The target was the chaperone NapD from Paraburkholderia: MSVETRSATCEKVTSNEFHVAGVVIYAQSDRCESISQSLGMLPGAQVHVATPDGRMVVTLEGAHSLAIEEQLSAINALPGVHASALVYQHHENIESPE

The starting design was a minibinder of 68 residues: SPQAVAFVMLTRDAIRSNKDAGDVDDARASAALVIGRWRDRAKSLPHPEELRSFADMIEEEADEVLNN

Here is the predicted structure of the unmutated complex.
């Protein structure tokens, strides 16, 4: 049954995964706004809170683990980022045959 | 999950830092945004328990920090 859901002409929607990562960025405190702006350009990245001392709590979402890895690589390359810590990671299949 | 708890505590600590710096309104807005997004996302998942629990933990910790 589930094998049939991805065949044929009418069911072209692929199985989607939901990947999420909880990340803490340790950055120069005067760079947090520019880092937030850059994160706003990354689909699925969201800054939840940034502290006066340069910690930023961020979630990354993507359709596969490579998307999360690419977002992490982009974050680590941003000016003013000293380090990032991947604290939490979760994924599951969004599409369910049930 | 221990990782989800760790991230919740880091989020709580960041909210507390903003509150201590006098940015209570920003901290409250940030907490509400996190809770809302995670609860909305959980509705679309076949196994929503992880994200729902995450949202509930953030709400509880943020309320404790911001209201006490």
């Amino acid at each position: 049954m589930s094998v049939e859901t991805r065949s044929a002409t009418c069911e072209k929607v692929t199985s989607n995964e939901f990947h999420v990562a909880g990340v803490v960025i340790y950055a120069q405190s005067d760079r947090c706004e520019s880092i937030s702006q850059s994160l706003g350009m990354l689909p699925g990245a969201q800054v939840h809170v940034a502290t006066p001392d340069g910690r930023m709590v961020v979630t990354l979402e993507g359709a596969h683990s490579l998307a999360i890895e690419e977002q992490l690589s982009a974050i680590n390359a941003l000016p003013g980022v000293h380090a990032s810590a991947l604290v939490y990671q979760h994924h599951e299949n969004i599409e369910s045959p049930e | 999950s221990p990782q989800a708890v760790a991230f919740v505590m880091l989020t709580r600590d960041a909210i507390r830092s903003n509150k201590d710096a006098g940015d209570v309104d920003d901290a409250r807005a940030s907490a509400a945004l996190v809770i809302g997004r995670w609860r909305d996302r959980a509705k679309s998942l076949p196994h929503p328990e992880e994200l729902r629990s995450f949202a509930d933990m953030i709400e509880e910790e943020a309320d404790e920090v911001l209201n006490n």

The site lay mainly on the β-strands of NapD. Target residues Gly22, Val23, Val24, Val57, Val87 and Tyr88 formed a largely nonpolar surface, which met Phe7, Leu10 and their neighbours on the binder's first helix. The second helix lay against target Phe18, Val20 and Thr59 and the polar side chains of Gln46, His48 and Glu61. The following loop and third helix reached the target segment from Tyr88 to Ile94. All structures here were modelled, and every verdict on binding was predicted from them rather than measured.

## Mutant 1: positions 7, 30, 33 and 45

With the starting design as the baseline, the first mutant changed phenylalanine 7 to tryptophan, serine 30 to tyrosine, leucine 33 to serine and leucine 45 to tyrosine. The prediction classed it as strongly affinity-reducing. Binder Phe7 had rested on target Gly22, Val23, Val57, Thr59, Val87 and Tyr88, and binder Leu45 on target Phe18 and Glu92, while Ser30 and Leu33 in the second helix had made little or no contact. The mutant could not be placed reliably on NapD, and the loss could not be assigned to any one replacement.

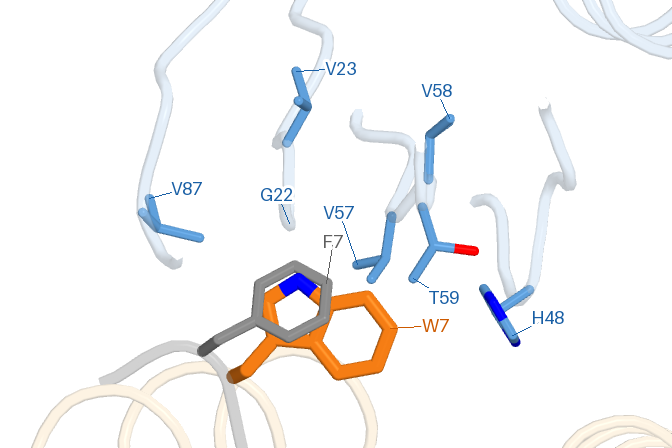
Phenylalanine 7 (gray) to tryptophan (orange), with target residues including Gly22, Val57 and Val87 in blue. Each close-up shows one of several predicted models, with close polar atoms joined by dashes; a bond that most other predictions lack is treated as absent in the text.

## Mutant 2: position 7

In silico, changing phenylalanine 7 to isoleucine lowered affinity far below the baseline. No dependable binding arrangement emerged. A flat ring can lie close against a strand where glycine, here target Gly22, leaves room, and the shorter, branched isoleucine probably could not fill that space in the same way.

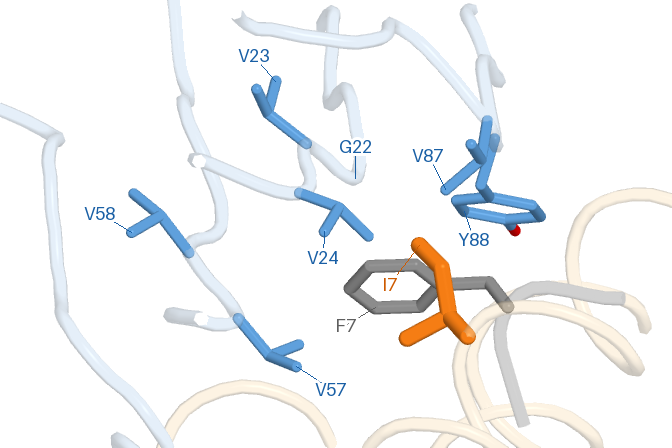
Phenylalanine 7 to isoleucine, with target Gly22, Val57, Val87 and Tyr88.

## Mutant 3: position 11

According to the prediction, threonine 11 to isoleucine made the binder no better or worse at holding the target. Both side chains reached from the first helix to target Val57, so trading the hydroxyl for more hydrocarbon brought no new partner. Binder Leu51 lost contact with target Phe18, and the baseline kept threonine.

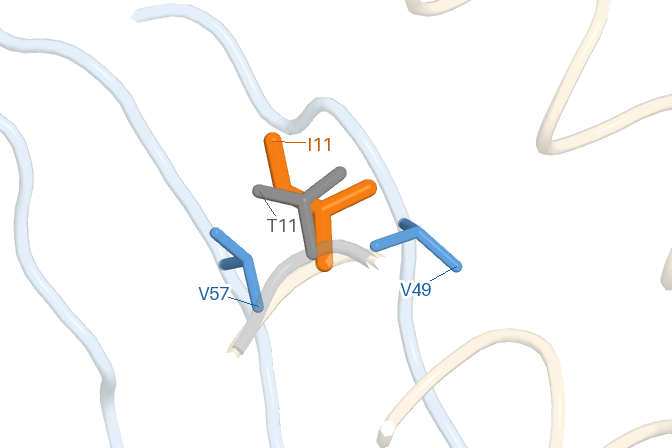
Threonine 11 to isoleucine, with target Val49 and Val57.

## Mutant 4: position 33

Leucine 33 to threonine was computed to be affinity-neutral. Neither residue engaged NapD consistently from this position in the second helix, and the replacement was not retained.

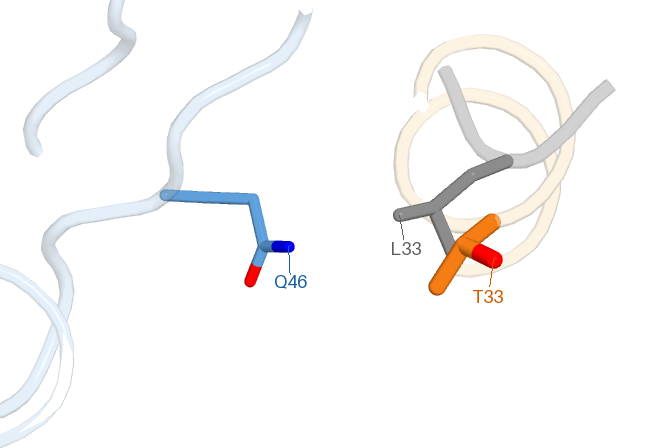
Leucine 33 to threonine, with target Gln46.

## Mutant 5: positions 7, 37, 45 and 50

This mutant combined phenylalanine 7 to tryptophan, arginine 37 to lysine, leucine 45 to methionine and glutamate 50 to alanine. Its modelled affinity declined steeply relative to the baseline. Binder Arg37 had lain against target Gln46, and binder Glu50 had hydrogen-bonded to target Tyr88, but the new complex was too uncertain to show what became of these contacts. Tryptophan at position 7, shared with mutant 1, may have been too bulky, although it was never tested alone.

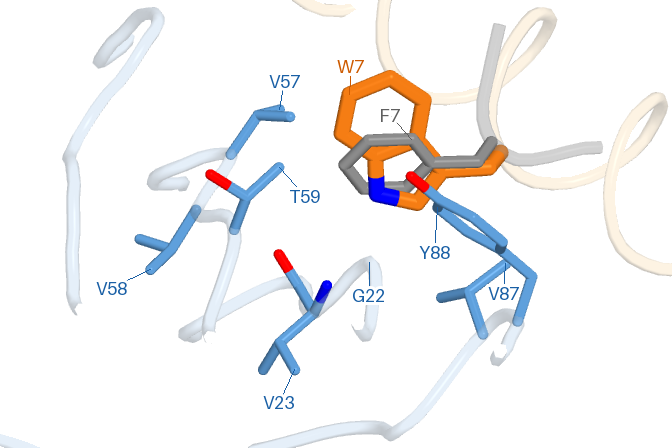
Phenylalanine 7 to tryptophan, with target Gly22, Val57, Thr59 and Tyr88.

## Mutant 6: position 33

Leucine 33 to serine was predicted to make the binder far better at holding the target, and the mutant became the baseline. Where leucine had found no lasting partner, serine formed hydrogen bonds to target Gln46 and His48. That histidine also gained a hydrogen bond with the backbone of binder Val34 and contact with binder Arg37, while binder Trp38 reached target Tyr88. The losses included a salt bridge between binder Asp13 and target Arg55.

A small polar residue apparently let the second helix settle against the strand. Threonine also carries a hydroxyl but had given no gain, perhaps because its extra methyl group hindered the necessary geometry. Any benefit of serine in mutant 1 had been masked by the accompanying replacements.

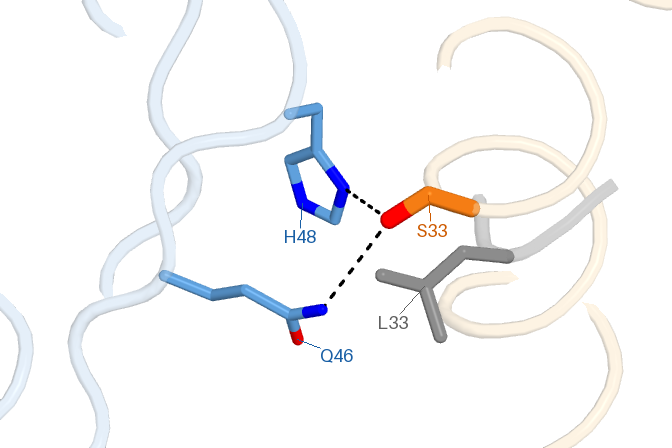
Leucine 33 to serine, with target Gln46 and His48.

## Mutant 7: positions 45, 46, 47 and 51

The replacements were leucine 45 to lysine, proline 46 to alanine and histidine 47 to arginine in the loop, with leucine 51 to phenylalanine in the third helix. The set was predicted to be affinity-reducing. Binder Phe51 gained packing against target Phe18, Val20 and His90, and binder Ala46 and Arg47 met target Ile94 and Glu92, respectively. Lysine, however, gave up the leucine's contacts with target Phe18 and Glu92. Losing that nonpolar cover was a plausible cause, though it was not isolated.

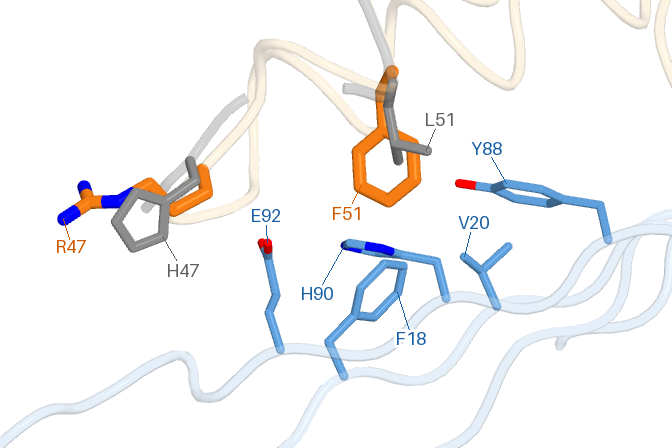
Leucine 51 to phenylalanine and histidine 47 to arginine, with target Phe18, Val20, His90 and Glu92.

## Mutant 8: positions 7, 10, 38 and 41

Phenylalanine 7 to methionine was combined with leucine 10 to isoleucine, tryptophan 38 to histidine and arginine 41 to glutamine. Computed affinity fell far below the baseline, and no trustworthy complex was obtained. The original residues had supplied much of the nonpolar packing, along with a salt bridge from binder Arg41 to target Glu61 that neutral glutamine could not reproduce. Their separate contributions remained unresolved.

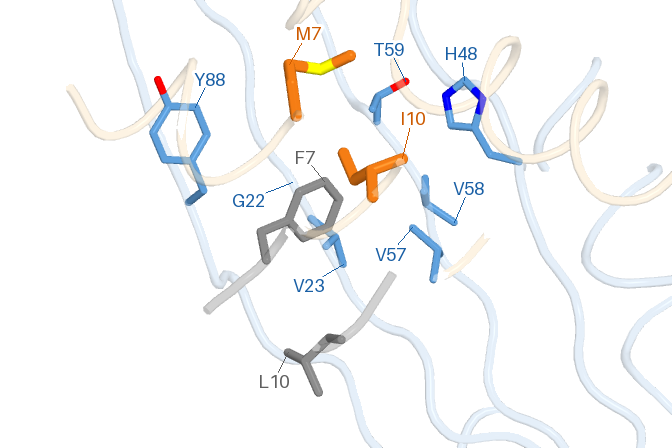
Phenylalanine 7 to methionine and leucine 10 to isoleucine, laid onto the baseline's pose, with target Gly22, Val57 and Tyr88.

## Mutant 9: position 14

By prediction, alanine 14 to leucine left the binder worse at holding the target. Alanine, in the first helix, had touched target Val49, and leucine extended this to Thr51, Arg55, Met56 and Val57. Binder Ser17, however, lost its contact with target Thr51 and its hydrogen bond to target Arg55. The larger side chain seemed to gain its packing by displacing a useful neighbour.

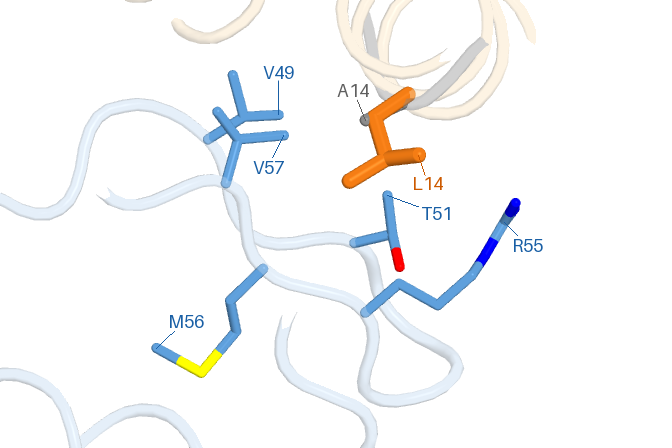
Alanine 14 to leucine, with target Val49, Thr51, Arg55, Met56 and Val57.

## Mutant 10: position 47

Histidine 47 to arginine was classed as affinity-neutral in the model and was not kept. The loop's backbone hydrogen bond to target Glu92 gave way to a glancing contact, apparently at little cost. This suggested that arginine alone did not account for the decline of mutant 7.

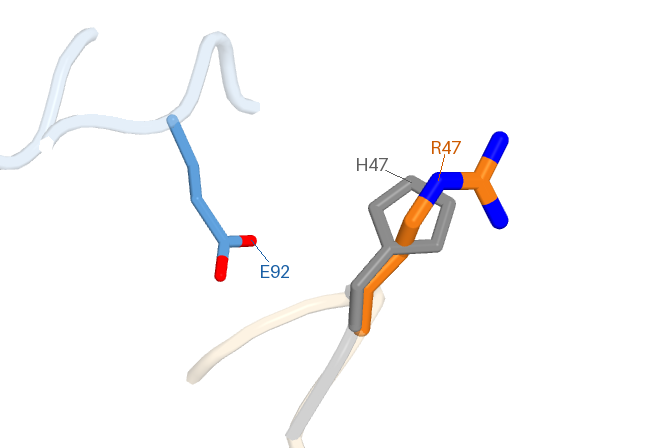
Histidine 47 to arginine, with target Glu92.

## Mutant 11: position 11

Threonine 11 to isoleucine was tried again, now alongside binder Ser33, and affinity declined in silico relative to the baseline. Contact with target Val57 persisted, and binder Phe7 and Leu51 regained some packing, but binder Ser33 and Val34 lost their hydrogen bonds to target His48. A salt bridge from binder Arg37 to target Glu61 also disappeared. A previously neutral replacement may thus have disturbed the arrangement that came with serine.

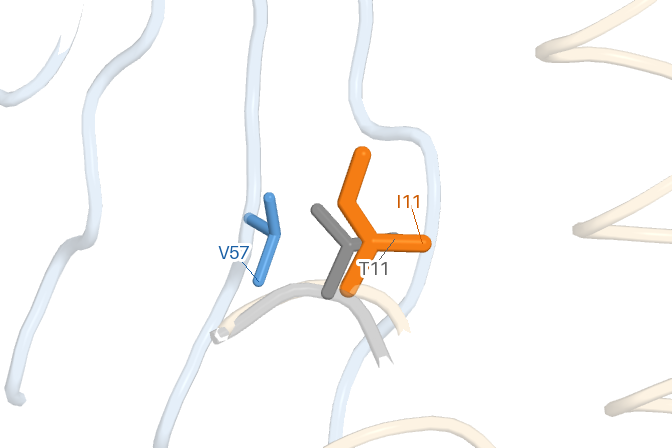
Threonine 11 to isoleucine, with target Val57.

## Mutant 12: position 54

Phenylalanine 54 to isoleucine gave a far better predicted hold on the target and was carried into the baseline. Both residues lay against target Tyr88 from the third helix. With isoleucine, binder Glu50 also packed against that tyrosine and binder Leu51 reached target Val20, while binder Phe7 lost target Val23. The smaller side chain may have let the helix seat more closely, though these modest shifts did not fully explain so large a gain.

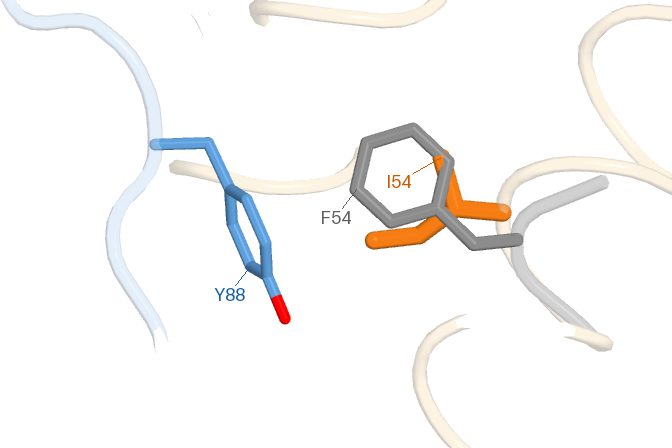
Phenylalanine 54 to isoleucine, with target Tyr88.

## Mutant 13: position 1

Serine 1 to phenylalanine was computed to be affinity-reducing. The terminal serine had only grazed target Tyr88, and the ring found no stable partner on NapD. The contacts offered no clear reason for the decline.

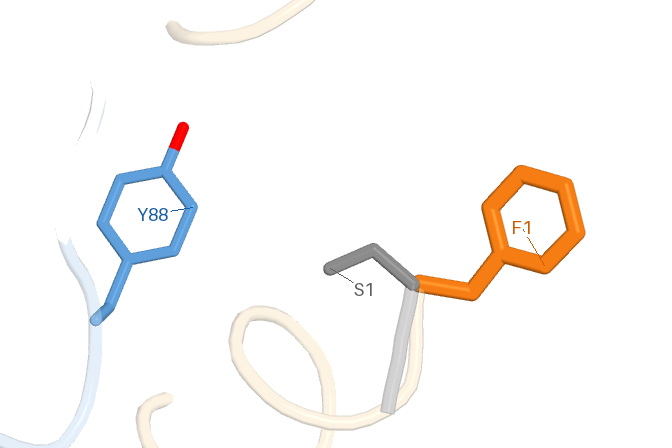
Serine 1 to phenylalanine, with target Tyr88.

## Mutant 14: position 18

With asparagine 18 to leucine, modelled affinity was on par with the baseline, which stayed unchanged. This first-helix position exchanged a hydrogen bond to the backbone of target Ala50 for nonpolar contact with target Val49, and binder Trp38 gained contact with target Gly22. The exchange appeared to be roughly even.

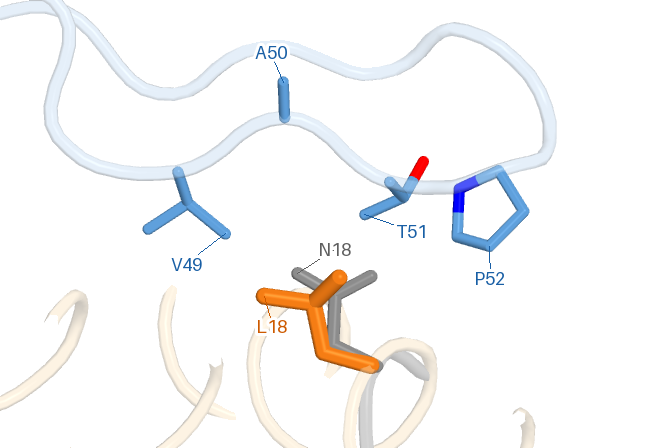
Asparagine 18 to leucine, with target Val49, Ala50, Thr51 and Pro52.

## Mutant 15: position 50

Glutamate 50 to leucine neither tightened nor loosened the predicted hold on NapD and was not adopted. Glutamate had packed against target Tyr88 and hydrogen-bonded to it, whereas leucine merely brushed target His90 and Glu92. The bond probably contributed little net energy, as is common where water competes for the same groups.

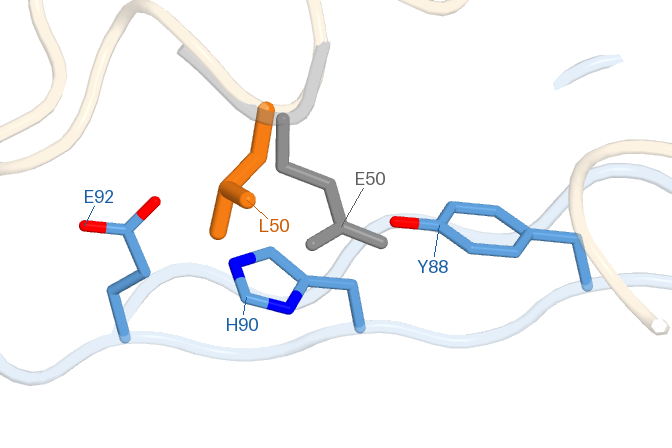
Glutamate 50 to leucine, with target Tyr88, His90 and Glu92.

## Mutant 16: positions 3, 18, 38 and 44

This mutant joined glutamine 3 to arginine, asparagine 18 to leucine, tryptophan 38 to phenylalanine and serine 44 to methionine. The prediction classed it as affinity-enhancing, and all four were retained. Binder Arg3 kept the first helix's contact with target Tyr88 and added hydrogen bonds to the backbone of target Leu86 and Val87, a role suited to its long reach and many donors. Binder Leu18 again met target Val49. In the second helix, Phe38 kept target Thr59 but gave up target Val20 and Tyr88, while Met44, like the serine before it, had no regular partner. Binder Arg37 also gained a hydrogen bond to target Gln46. No single replacement could be credited with the improvement.

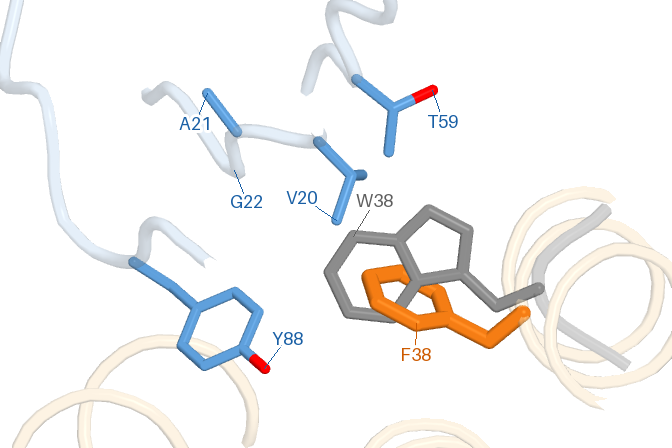
Tryptophan 38 to phenylalanine, with target Val20, Gly22, Thr59 and Tyr88.

## The resulting design

Mutant 16 was the best design overall, with a confidently modelled interface and a predicted affinity far above that of the start. It carried Arg3, Leu18, Ser33, Phe38, Met44 and Ile54 in the sequence: SPRAVAFVMLTRDAIRSLKDAGDVDDARASAASVIGRFRDRAKMLPHPEELRSIADMIEEEADEVLNN

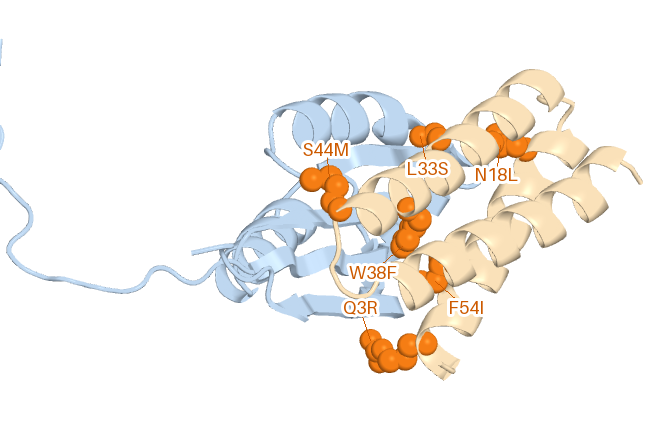
The whole final complex, with NapD in pale blue, the binder in pale orange and side chains that differ from the start as orange spheres.

## What NapD asked of a binder

The predictions favored a nonpolar centre with well-placed polar groups around it. On the binder's first helix, this meant phenylalanine at position 7 over target Gly22 and the nearby valines, accompanied by leucine at 10, threonine at 11 and a small residue at 14. On the second, it meant serine at 33 for target Gln46 and His48, with arginines at 37 and 41 pairing with target Glu61. Isoleucine was preferred to phenylalanine at binder position 54, beside target Tyr88. Support for binder Arg3, Phe38 and Leu45 came only from combined replacements, while positions 18, 47 and 50 tolerated the alternatives tried.

The predictions disfavored every mutant that replaced binder Phe7, as well as leucine at 14, phenylalanine at 1, the set that put lysine at 45, and isoleucine at 11 once Ser33 was present. Added bulk was best avoided where it cost hydrogen bonds elsewhere in the interface.